# Nanobody substitutions against a RelE/ParE family toxin

The target was a bacterial type II toxin-antitoxin system toxin of the RelE/ParE family.

Target sequence (possibly a single domain): MTLQVFQSPLFERQKKHLHPKEIGILDDVIRRLSDDPQIGQEKKGDLASVCVYKFKVKTRLLLLAYEFNESELLLISIESHQHFYRDLKRYIKA

Starting nanobody binder, numbered sequentially along the chain: QVQLVESGGGLVQAEGSLRLSCLVSGDVSNLDLMGWYRQAPGKQREFVARIKGDGSTNYADSVRGRFTISKDNSKKTLYLQMGSLQPEDTAVYYCRLLGDYFYWGQGTQVTVSS

Folding the sequences together gives this model.
Amino acid sequence: MTLQVFQSPLFERQKKHLHPKEIGILDDVIRRLSDDPQIGQEKKGDLASVCVYKFKVKTRLLLLAYEFNESELLLISIESHQHFYRDLKRYIKA
Amino acid sequence: QVQLVESGGGLVQAEGSLRLSCLVSGDVSNLDLMGWYRQAPGKQREFVARIKGDGSTNYADSVRGRFTISKDNSKKTLYLQMGSLQPEDTAVYYCRLLGDYFYWGQGTQVTVSS
Repeated sequence: MTLQVFQSPLFERQKKHLHPKEIGILDDVIRRLSDDPQIGQEKKGDLASVCVYKFKVKTRLLLLAYEFNESELLLISIESHQHFYRDLKRYIKA
Repeated sequence: QVQLVESGGGLVQAEGSLRLSCLVSGDVSNLDLMGWYRQAPGKQREFVARIKGDGSTNYADSVRGRFTISKDNSKKTLYLQMGSLQPEDTAVYYCRLLGDYFYWGQGTQVTVSS
């Protein structure tokens, strides 16, 4: 069963800054994750419950942070690799 | 500075009810995506309920039909009405806000005795 996709306000803003080719590949990744969210890497510690899926567009490596449950796929953030984990930890502060 | 403060937890007998509240303080640009999570001793934090700005809701299977999430935007307060409580609902319950930053509350303890 395909999960219902939700986008965080952060993810929506970050998606707008991607190039059209990157958006096209991202949409395919989201479709795959909505069918099989376990293909990403589950994180631990401060990022527990967060999963990350890496994918490449030309020479650029993008990382998609997401969470899921039995019915939902929640898209958290999309960034290039260089600052991804530092920025993700900053976004998920309490 | 944004803070989320939960209240309403406590000790209750099985089949009882509790209502949790989560007050959002500080300057927040977007309150549209909020939810409740819980963490029992020795377990991972798990999803309980979510509400969006349009009022749509989603629940974990384990609480569907027993818990109701709601929100009062004018008071910047998120609620969780918990009914038919069971010992397995015992946990620290956390409020979460997903905006430009993702915030967690400090948690409120719910203990359900048999």

All structures here are predictions, and every binding outcome was computed from the modelled interface rather than measured.

1. Tyr101→His, in the binder's CDR3, lowered predicted affinity sharply relative to the starting design, which remained the incumbent. Tyr101 had rested against Arg90 and Tyr91 in a target helix, whereas the mutant had no reliable bound pose. The smaller, more polar histidine ring probably covered this surface less well.

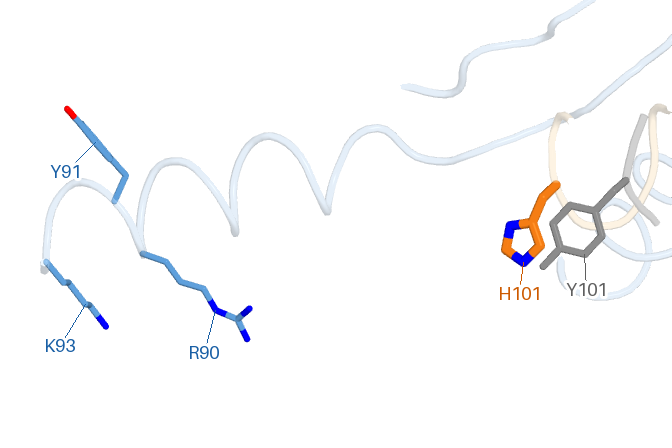
Tyr101→His near target Arg90, Tyr91 and Lys93, with the old side chain in gray, the new one in orange and target residues in blue. Only one of the repeated predictions is pictured each time, with dashes for its possible hydrogen bonds; the discussion ignores those that don't recur across predictions.

2. With Tyr103→His, also in CDR3, the modelled interface deteriorated greatly. Tyr103 had only grazed target Lys93, yet the mutant could not be placed with confidence. So slight a contact did not explain the loss, although the tyrosine may have supported the loop's conformation.

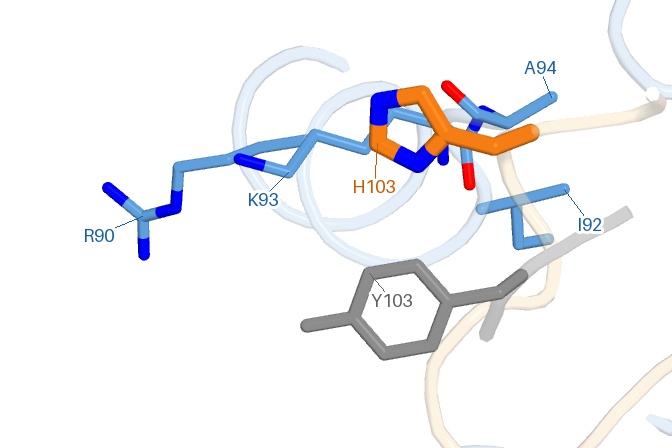
Tyr103→His, laid on the incumbent's pose, near target Ile92, Lys93 and Ala94.

3. The CDR3 pair Asp100→Ser and Tyr101→Trp came out behind in the prediction. Serine could not reproduce the salt bridge from Asp100 to target Arg13, and tryptophan put a larger ring where tyrosine had met target Arg90 and Tyr91. The pose was uncertain, and either substitution could have been responsible.

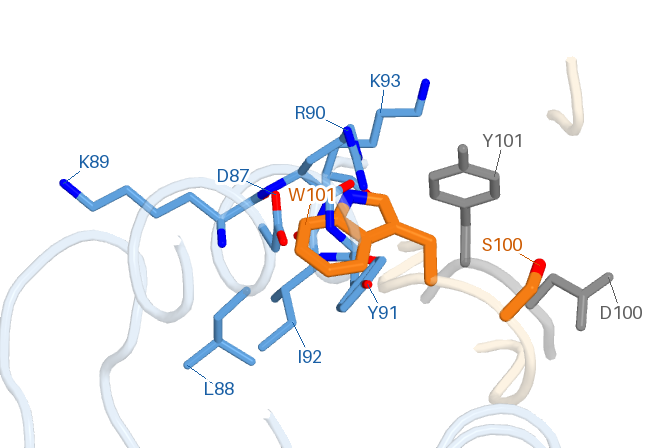
Asp100→Ser and Tyr101→Trp, laid on the incumbent's pose, near target Arg90, Tyr91 and Ile92.

4. Combining Gly99→Leu with Tyr103→Asp gave a mutant expected to be a much weaker binder. Gly99 had lightly brushed target Pro9 and Leu10, and no dependable pose emerged after the change. Leucine may have crowded or stiffened CDR3, while aspartate removed the ring at 103 without any evident gain from its charge near target Lys93.

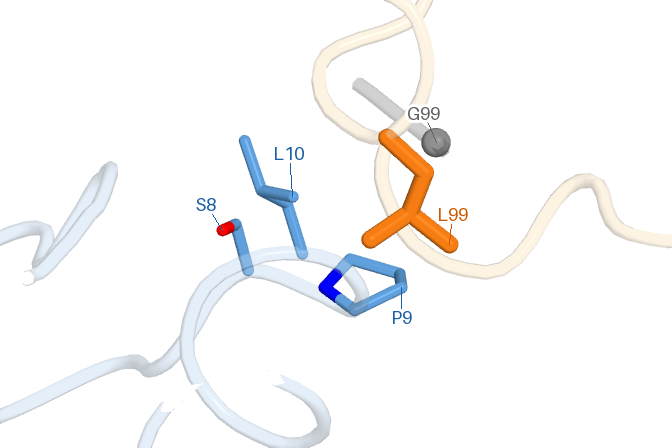
Gly99→Leu, laid on the incumbent's pose, near target Ser8, Pro9 and Leu10.

5. Predicted affinity fell steeply with Tyr59→His and Tyr103→Asp. Tyr59, in CDR2, had made no consistent contact with the target, and the mutant's placement was unresolved. Direct contacts offered little explanation, but every mutant so far lacking Tyr103 had done badly, which was consistent with a structural role for that residue.

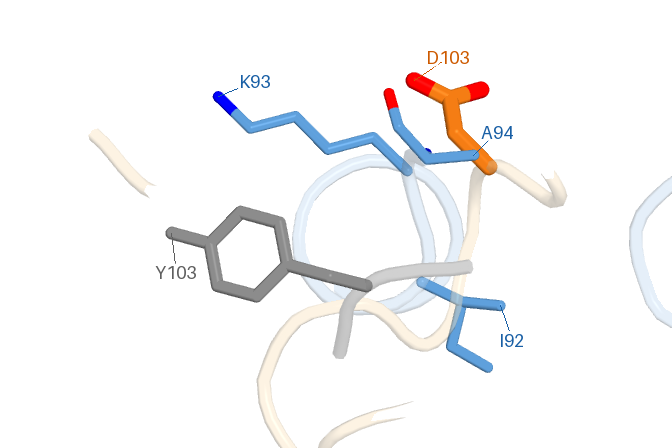
Tyr103→Asp, laid on the incumbent's pose, near target Ile92, Lys93 and Ala94.

6. The mutant carrying Asn58→Ala and Tyr101→Ile finished far behind in the prediction. In CDR2, Asn58 had hydrogen-bonded to target Ser71 and Glu72, which an alanine side chain cannot do. Isoleucine replaced the flat ring at 101 with a branched chain. No convincing pose was found, and the two effects could not be separated.

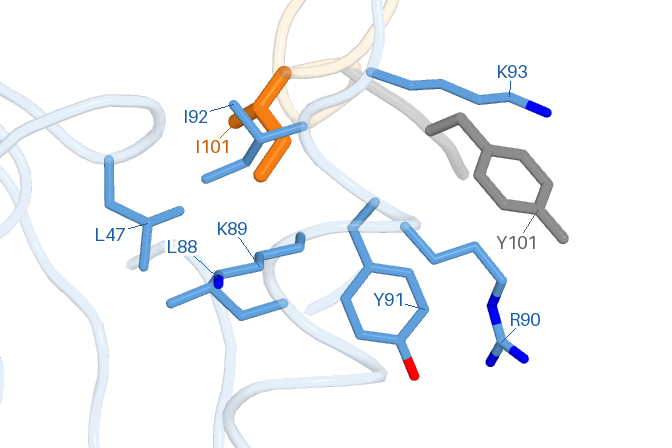
Tyr101→Ile, laid on the incumbent's pose, near target Arg90, Tyr91 and Lys93.

7. Tyr101→Phe together with Phe102→Arg made the modelled interface deteriorate. Phe102, in CDR3, had nestled among target Ser8, Leu10, Ile76, Tyr91 and Ile92, with a backbone-to-backbone hydrogen bond to Tyr91. The mutant, whose pose was doubtful, brought a charge to this largely nonpolar site and also lacked the hydroxyl at 101.

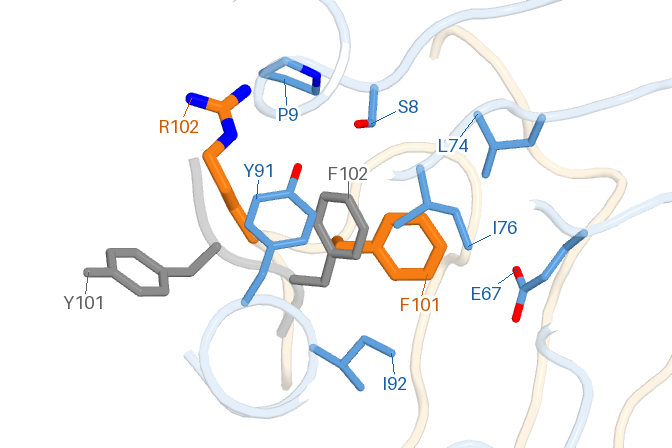
Tyr101→Phe and Phe102→Arg near target Ser8, Ile76, Tyr91 and Ile92.

8. Phe102→Arg alone produced a large drop in predicted affinity. A well-defined pose was again absent, so this substitution was sufficient to disrupt the model, probably because the hydrophobic site poorly accommodated a charged group. The contacts did not reveal why the preceding double mutant had suffered less.

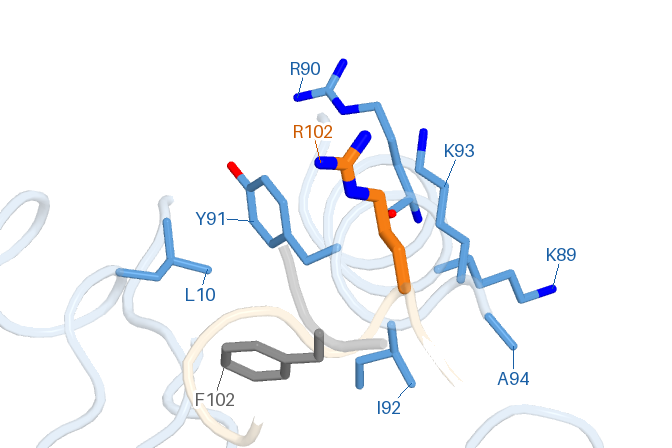
Phe102→Arg, laid on the incumbent's pose, near target Leu10, Tyr91 and Ile92.

9. A much weaker binder was expected from Gly99→Val with Tyr101→Trp. Both added bulk to CDR3, beside target Pro9 and Tyr91 respectively, and the complex could not be modelled reliably. The decline exceeded that of mutant 3, which also carried Trp101, but the accompanying substitutions differed, so valine could not be blamed with certainty.

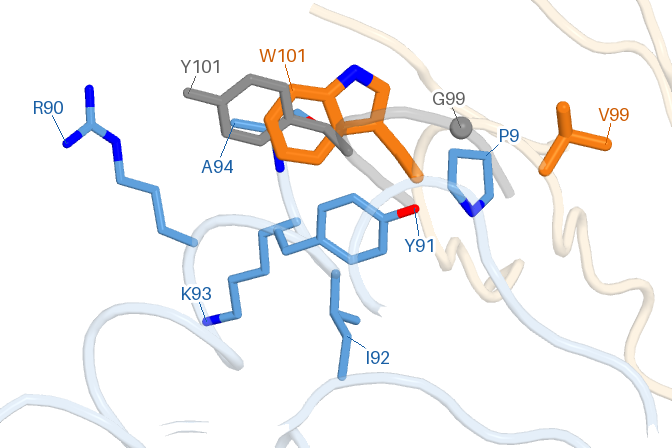
Gly99→Val and Tyr101→Trp near target Pro9, Arg90 and Tyr91.

10. After Arg96→Ile and Tyr103→Met, the modelled interface deteriorated severely. Arg96, at the base of CDR3, had formed a salt bridge with Glu67 on a target strand, an interaction unavailable to isoleucine. The pose was unreliable, and because Tyr103 was also replaced, the bridge's own contribution remained unknown.

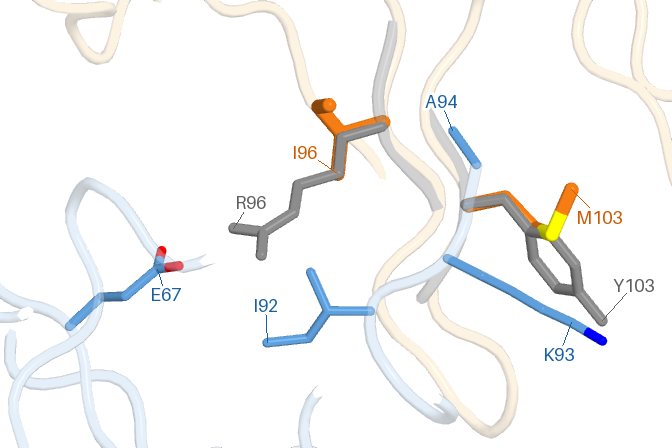
Arg96→Ile and Tyr103→Met, laid on the incumbent's pose, near target Glu67 and Lys93.

11. Leu33→Phe in CDR1 and Arg50→Tyr in CDR2 together lowered predicted affinity. Leu33 had made only glancing contact with target Gln7, Ser8 and Leu74, while Arg50 had formed a salt bridge with target Glu72. Either the lost charge pairing or the added aromatic bulk might have accounted for the mutant's uncertain placement. The starting design remained the incumbent.

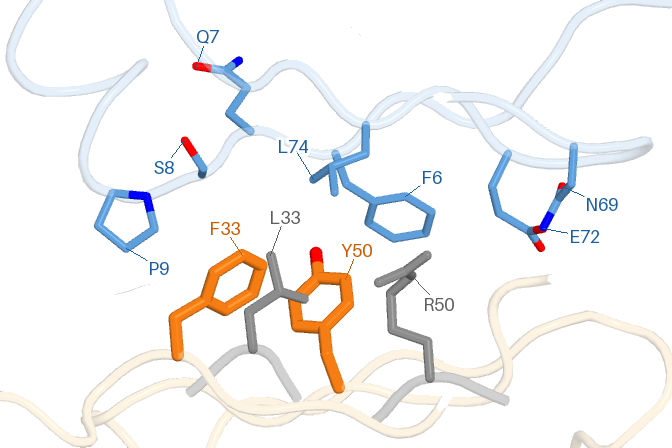
Leu33→Phe and Arg50→Tyr near target Phe6, Glu72 and Leu74.

12. With Asp100→Glu and Phe102→His, predicted affinity rose greatly, and this mutant became the incumbent. Glu100 only skimmed target Arg13 and Tyr91, so the former salt bridge was evidently dispensable. His102 lay against target Tyr91 and Ile92 and hydrogen-bonded to the Ile92 backbone, giving up phenylalanine's contacts with target Ser8, Leu10 and Ile76 and its backbone bond to Tyr91.

The pose also shifted. Binder Phe47 and Arg50 gained packing against target Glu72, and binder Asn58 exchanged its packing on Glu72 for target Phe6. The benefit may have come from this reseating, but neither substitution was tested alone.

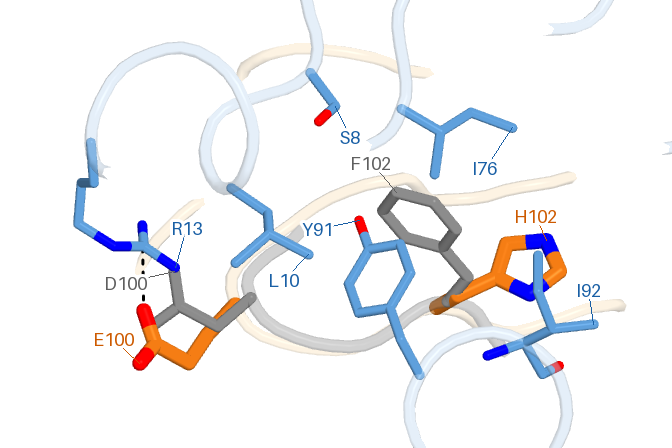
Asp100→Glu and Phe102→His near target Arg13, Tyr91 and Ile92.

13. Leu98→Met with Gly99→Val came out far behind the new incumbent in the prediction. In that incumbent's CDR3, Leu98 touched target Leu74 and Tyr91, and the Gly99 backbone hydrogen-bonded to Tyr91. The mutant had no trustworthy pose. Branched valine may have disfavored the backbone geometry needed for that bond, though methionine could also have contributed.

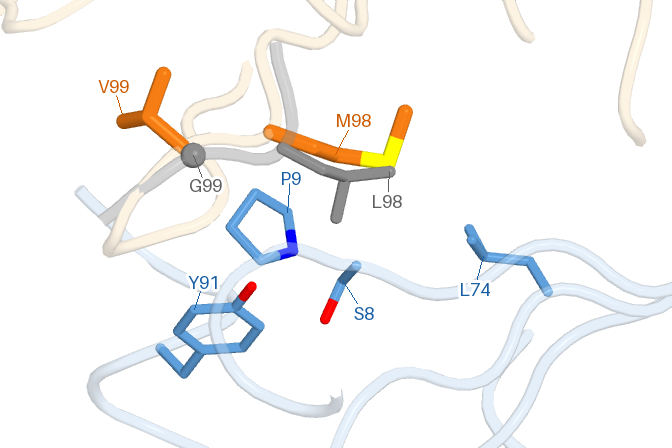
Leu98→Met and Gly99→Val near target Ser8, Leu74 and Tyr91.

14. The modelled interface deteriorated markedly with Gly99→Pro and Tyr101→Phe. Proline restricts the backbone and lacks an amide hydrogen, so it plausibly disturbed the bond from position 99 to target Tyr91. Phenylalanine retained the ring that now met target Ala94 but lacked its hydroxyl. With the pose undetermined, neither explanation could be confirmed.

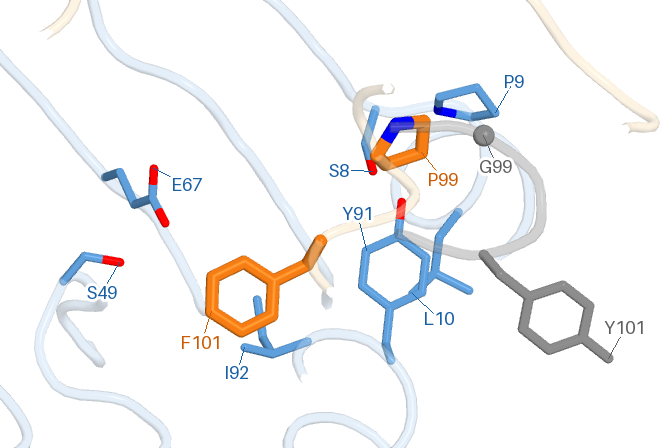
Gly99→Pro and Tyr101→Phe, laid on the incumbent's pose, near target Pro9, Tyr91 and Ile92.

15. Lys52→Ser, in CDR2, yielded a design expected to be a stronger binder and was carried forward. Serine kept the contact that lysine had made with target Phe6, and Asp32 in the binder's CDR1 newly reached target Pro9. Removing a long, charged side chain beside the aromatic ring may have let the neighboring loops settle more closely.

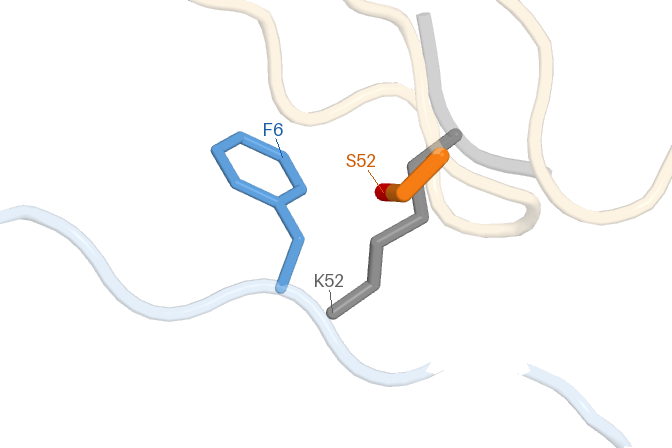
Lys52→Ser beside target Phe6.

16. On introducing Asn58→Ser and His102→Met, the modelled interface improved, and both substitutions entered the incumbent. Ser58 kept the contact with target Phe6 and the hydrogen bond to Glu72, against which it also packed, but gave up asparagine's contacts with target Gln4 and Ser71. Met102 stayed against target Tyr91 and Ile92, trading histidine's bond to Ile92 for a backbone-to-backbone bond with Tyr91.

Elsewhere, binder Arg64 gained a hydrogen bond to target Ser71, binder Tyr101 met target Arg90, and binder Leu98 replaced Leu33 against target Ser8. A compact polar residue at 58 and a flexible nonpolar one at 102 both seemed suited to their sites, but their contributions were not isolated.

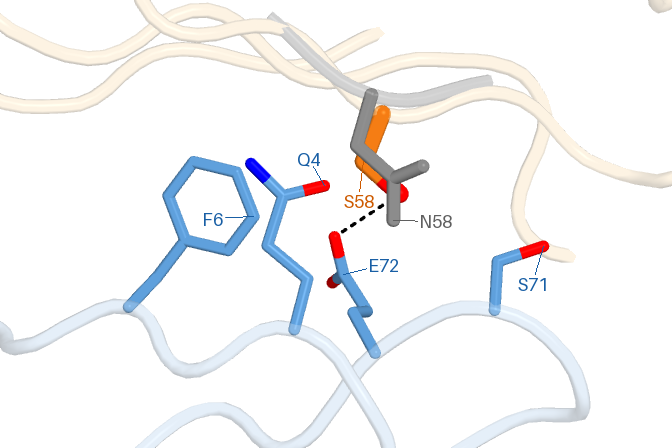
Asn58→Ser near target Gln4, Phe6, Ser71 and Glu72.

17. Arg50→Trp caused predicted affinity to fall substantially. Tryptophan still lay against target Phe6 and Glu72, but a neutral hydrogen bond replaced the salt bridge to Glu72. The backbone bonds from binder Thr57 to target Gln4 and from binder Tyr59 to target Ser71 disappeared, as did the contact of binder Asp32 with target Pro9. Together with mutant 11, this suggested that a bulky neutral ring was a poor substitute for arginine here.

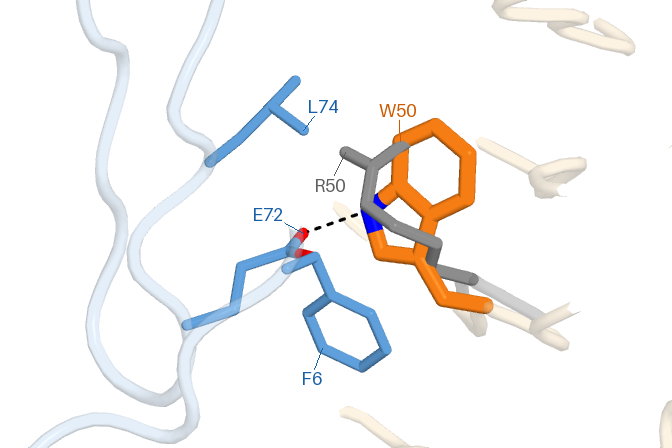
Arg50→Trp near target Phe6, Glu72 and Leu74.

18. Met102→Tyr left the mutant far behind in the prediction. Methionine's fit against target Tyr91 and Ile92 gave way to an ill-defined pose. Phenylalanine and histidine had both been accommodated earlier, so a ring as such was unlikely to be the problem. Tyrosine's extra length and hydroxyl may have fitted poorly in the shifted interface.

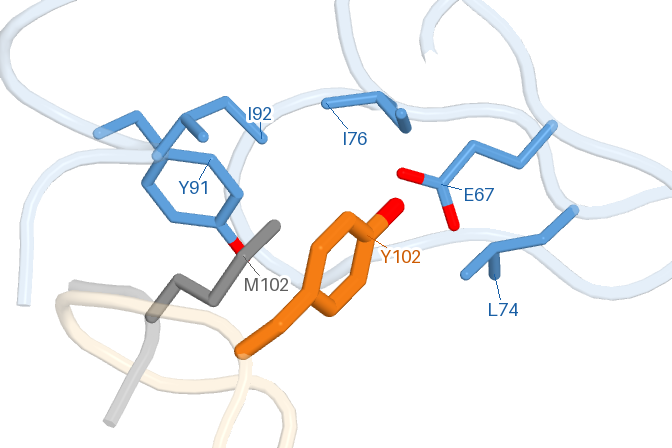
Met102→Tyr, laid near target Leu74, Ile76, Tyr91 and Ile92.

19. Ser58→Tyr combined with Leu98→Met was expected to bind much more weakly. Tyr58 touched target Gln4, Phe6, Ser71 and Glu72 and bonded to the Ser71 backbone, but lost the hydrogen bond to Glu72. Met98 kept target Leu74 while exchanging Ser8 for Tyr91. The hydrogen bonds from binder Thr57 to target Gln4, and from binder Tyr59 and Arg64 to target Ser71, all vanished. The large ring may have displaced CDR2, although a role for methionine could not be excluded.

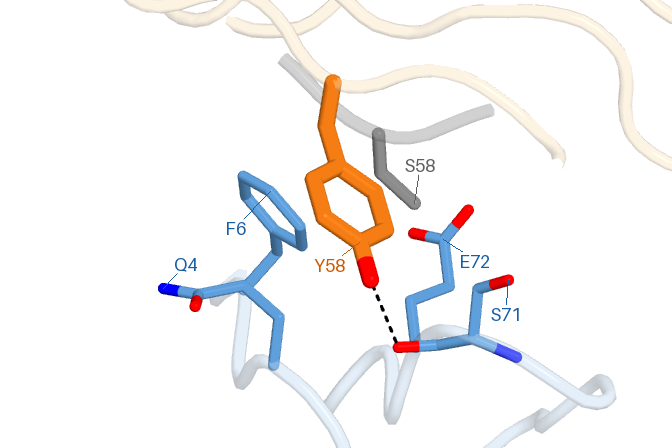
Ser58→Tyr near target Gln4, Phe6, Ser71 and Glu72.

Mutant 16 was the best design overall, with a confidently modelled interface and far higher predicted affinity than the start. It differed from the starting nanobody by Lys52→Ser, Asn58→Ser, Asp100→Glu and Phe102→Met.

Final sequence: QVQLVESGGGLVQAEGSLRLSCLVSGDVSNLDLMGWYRQAPGKQREFVARISGDGSTSYADSVRGRFTISKDNSKKTLYLQMGSLQPEDTAVYYCRLLGEYMYWGQGTQVTVSS

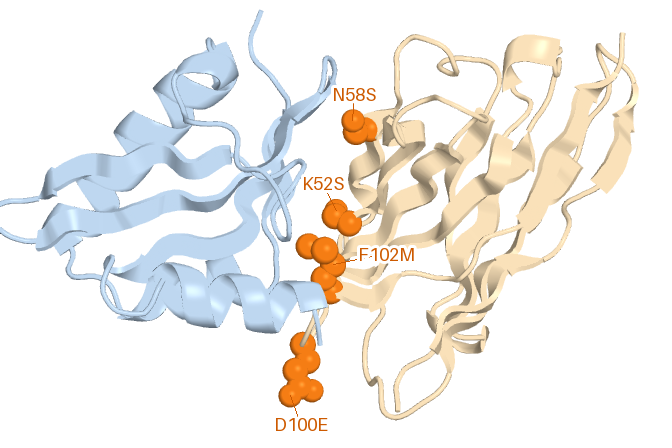
The whole final complex, with the target in pale blue, the binder in pale orange and the side chains that differ from the start as orange spheres.

The predictions favored a binder that engaged both the target's strands and its helix around Tyr91. Near target Phe6 and Glu72, they favored a positively charged arginine at binder position 50 and small polar residues at 52 and 58. This arrangement preserved the backbone bonds from binder Thr57 and Tyr59 to target Gln4 and Ser71. Binder Arg96 paired with target Glu67, and binder Leu98 supplied nonpolar contact with target Leu74.

At target Tyr91 and Ile92, the models favored glycine at binder position 99, tyrosine at 101 and an uncharged residue of moderate size at 102, with methionine in the best design. Tyr103 appeared worth keeping despite its minimal contact, whereas a salt bridge to target Arg13 was not required. The predictions argued against tryptophan at 50, arginine or tyrosine at 102, and histidine at 101 or 103. Bulk at 58, methionine at 98 and replacements for Gly99 also fared poorly, although these were tested only in combination.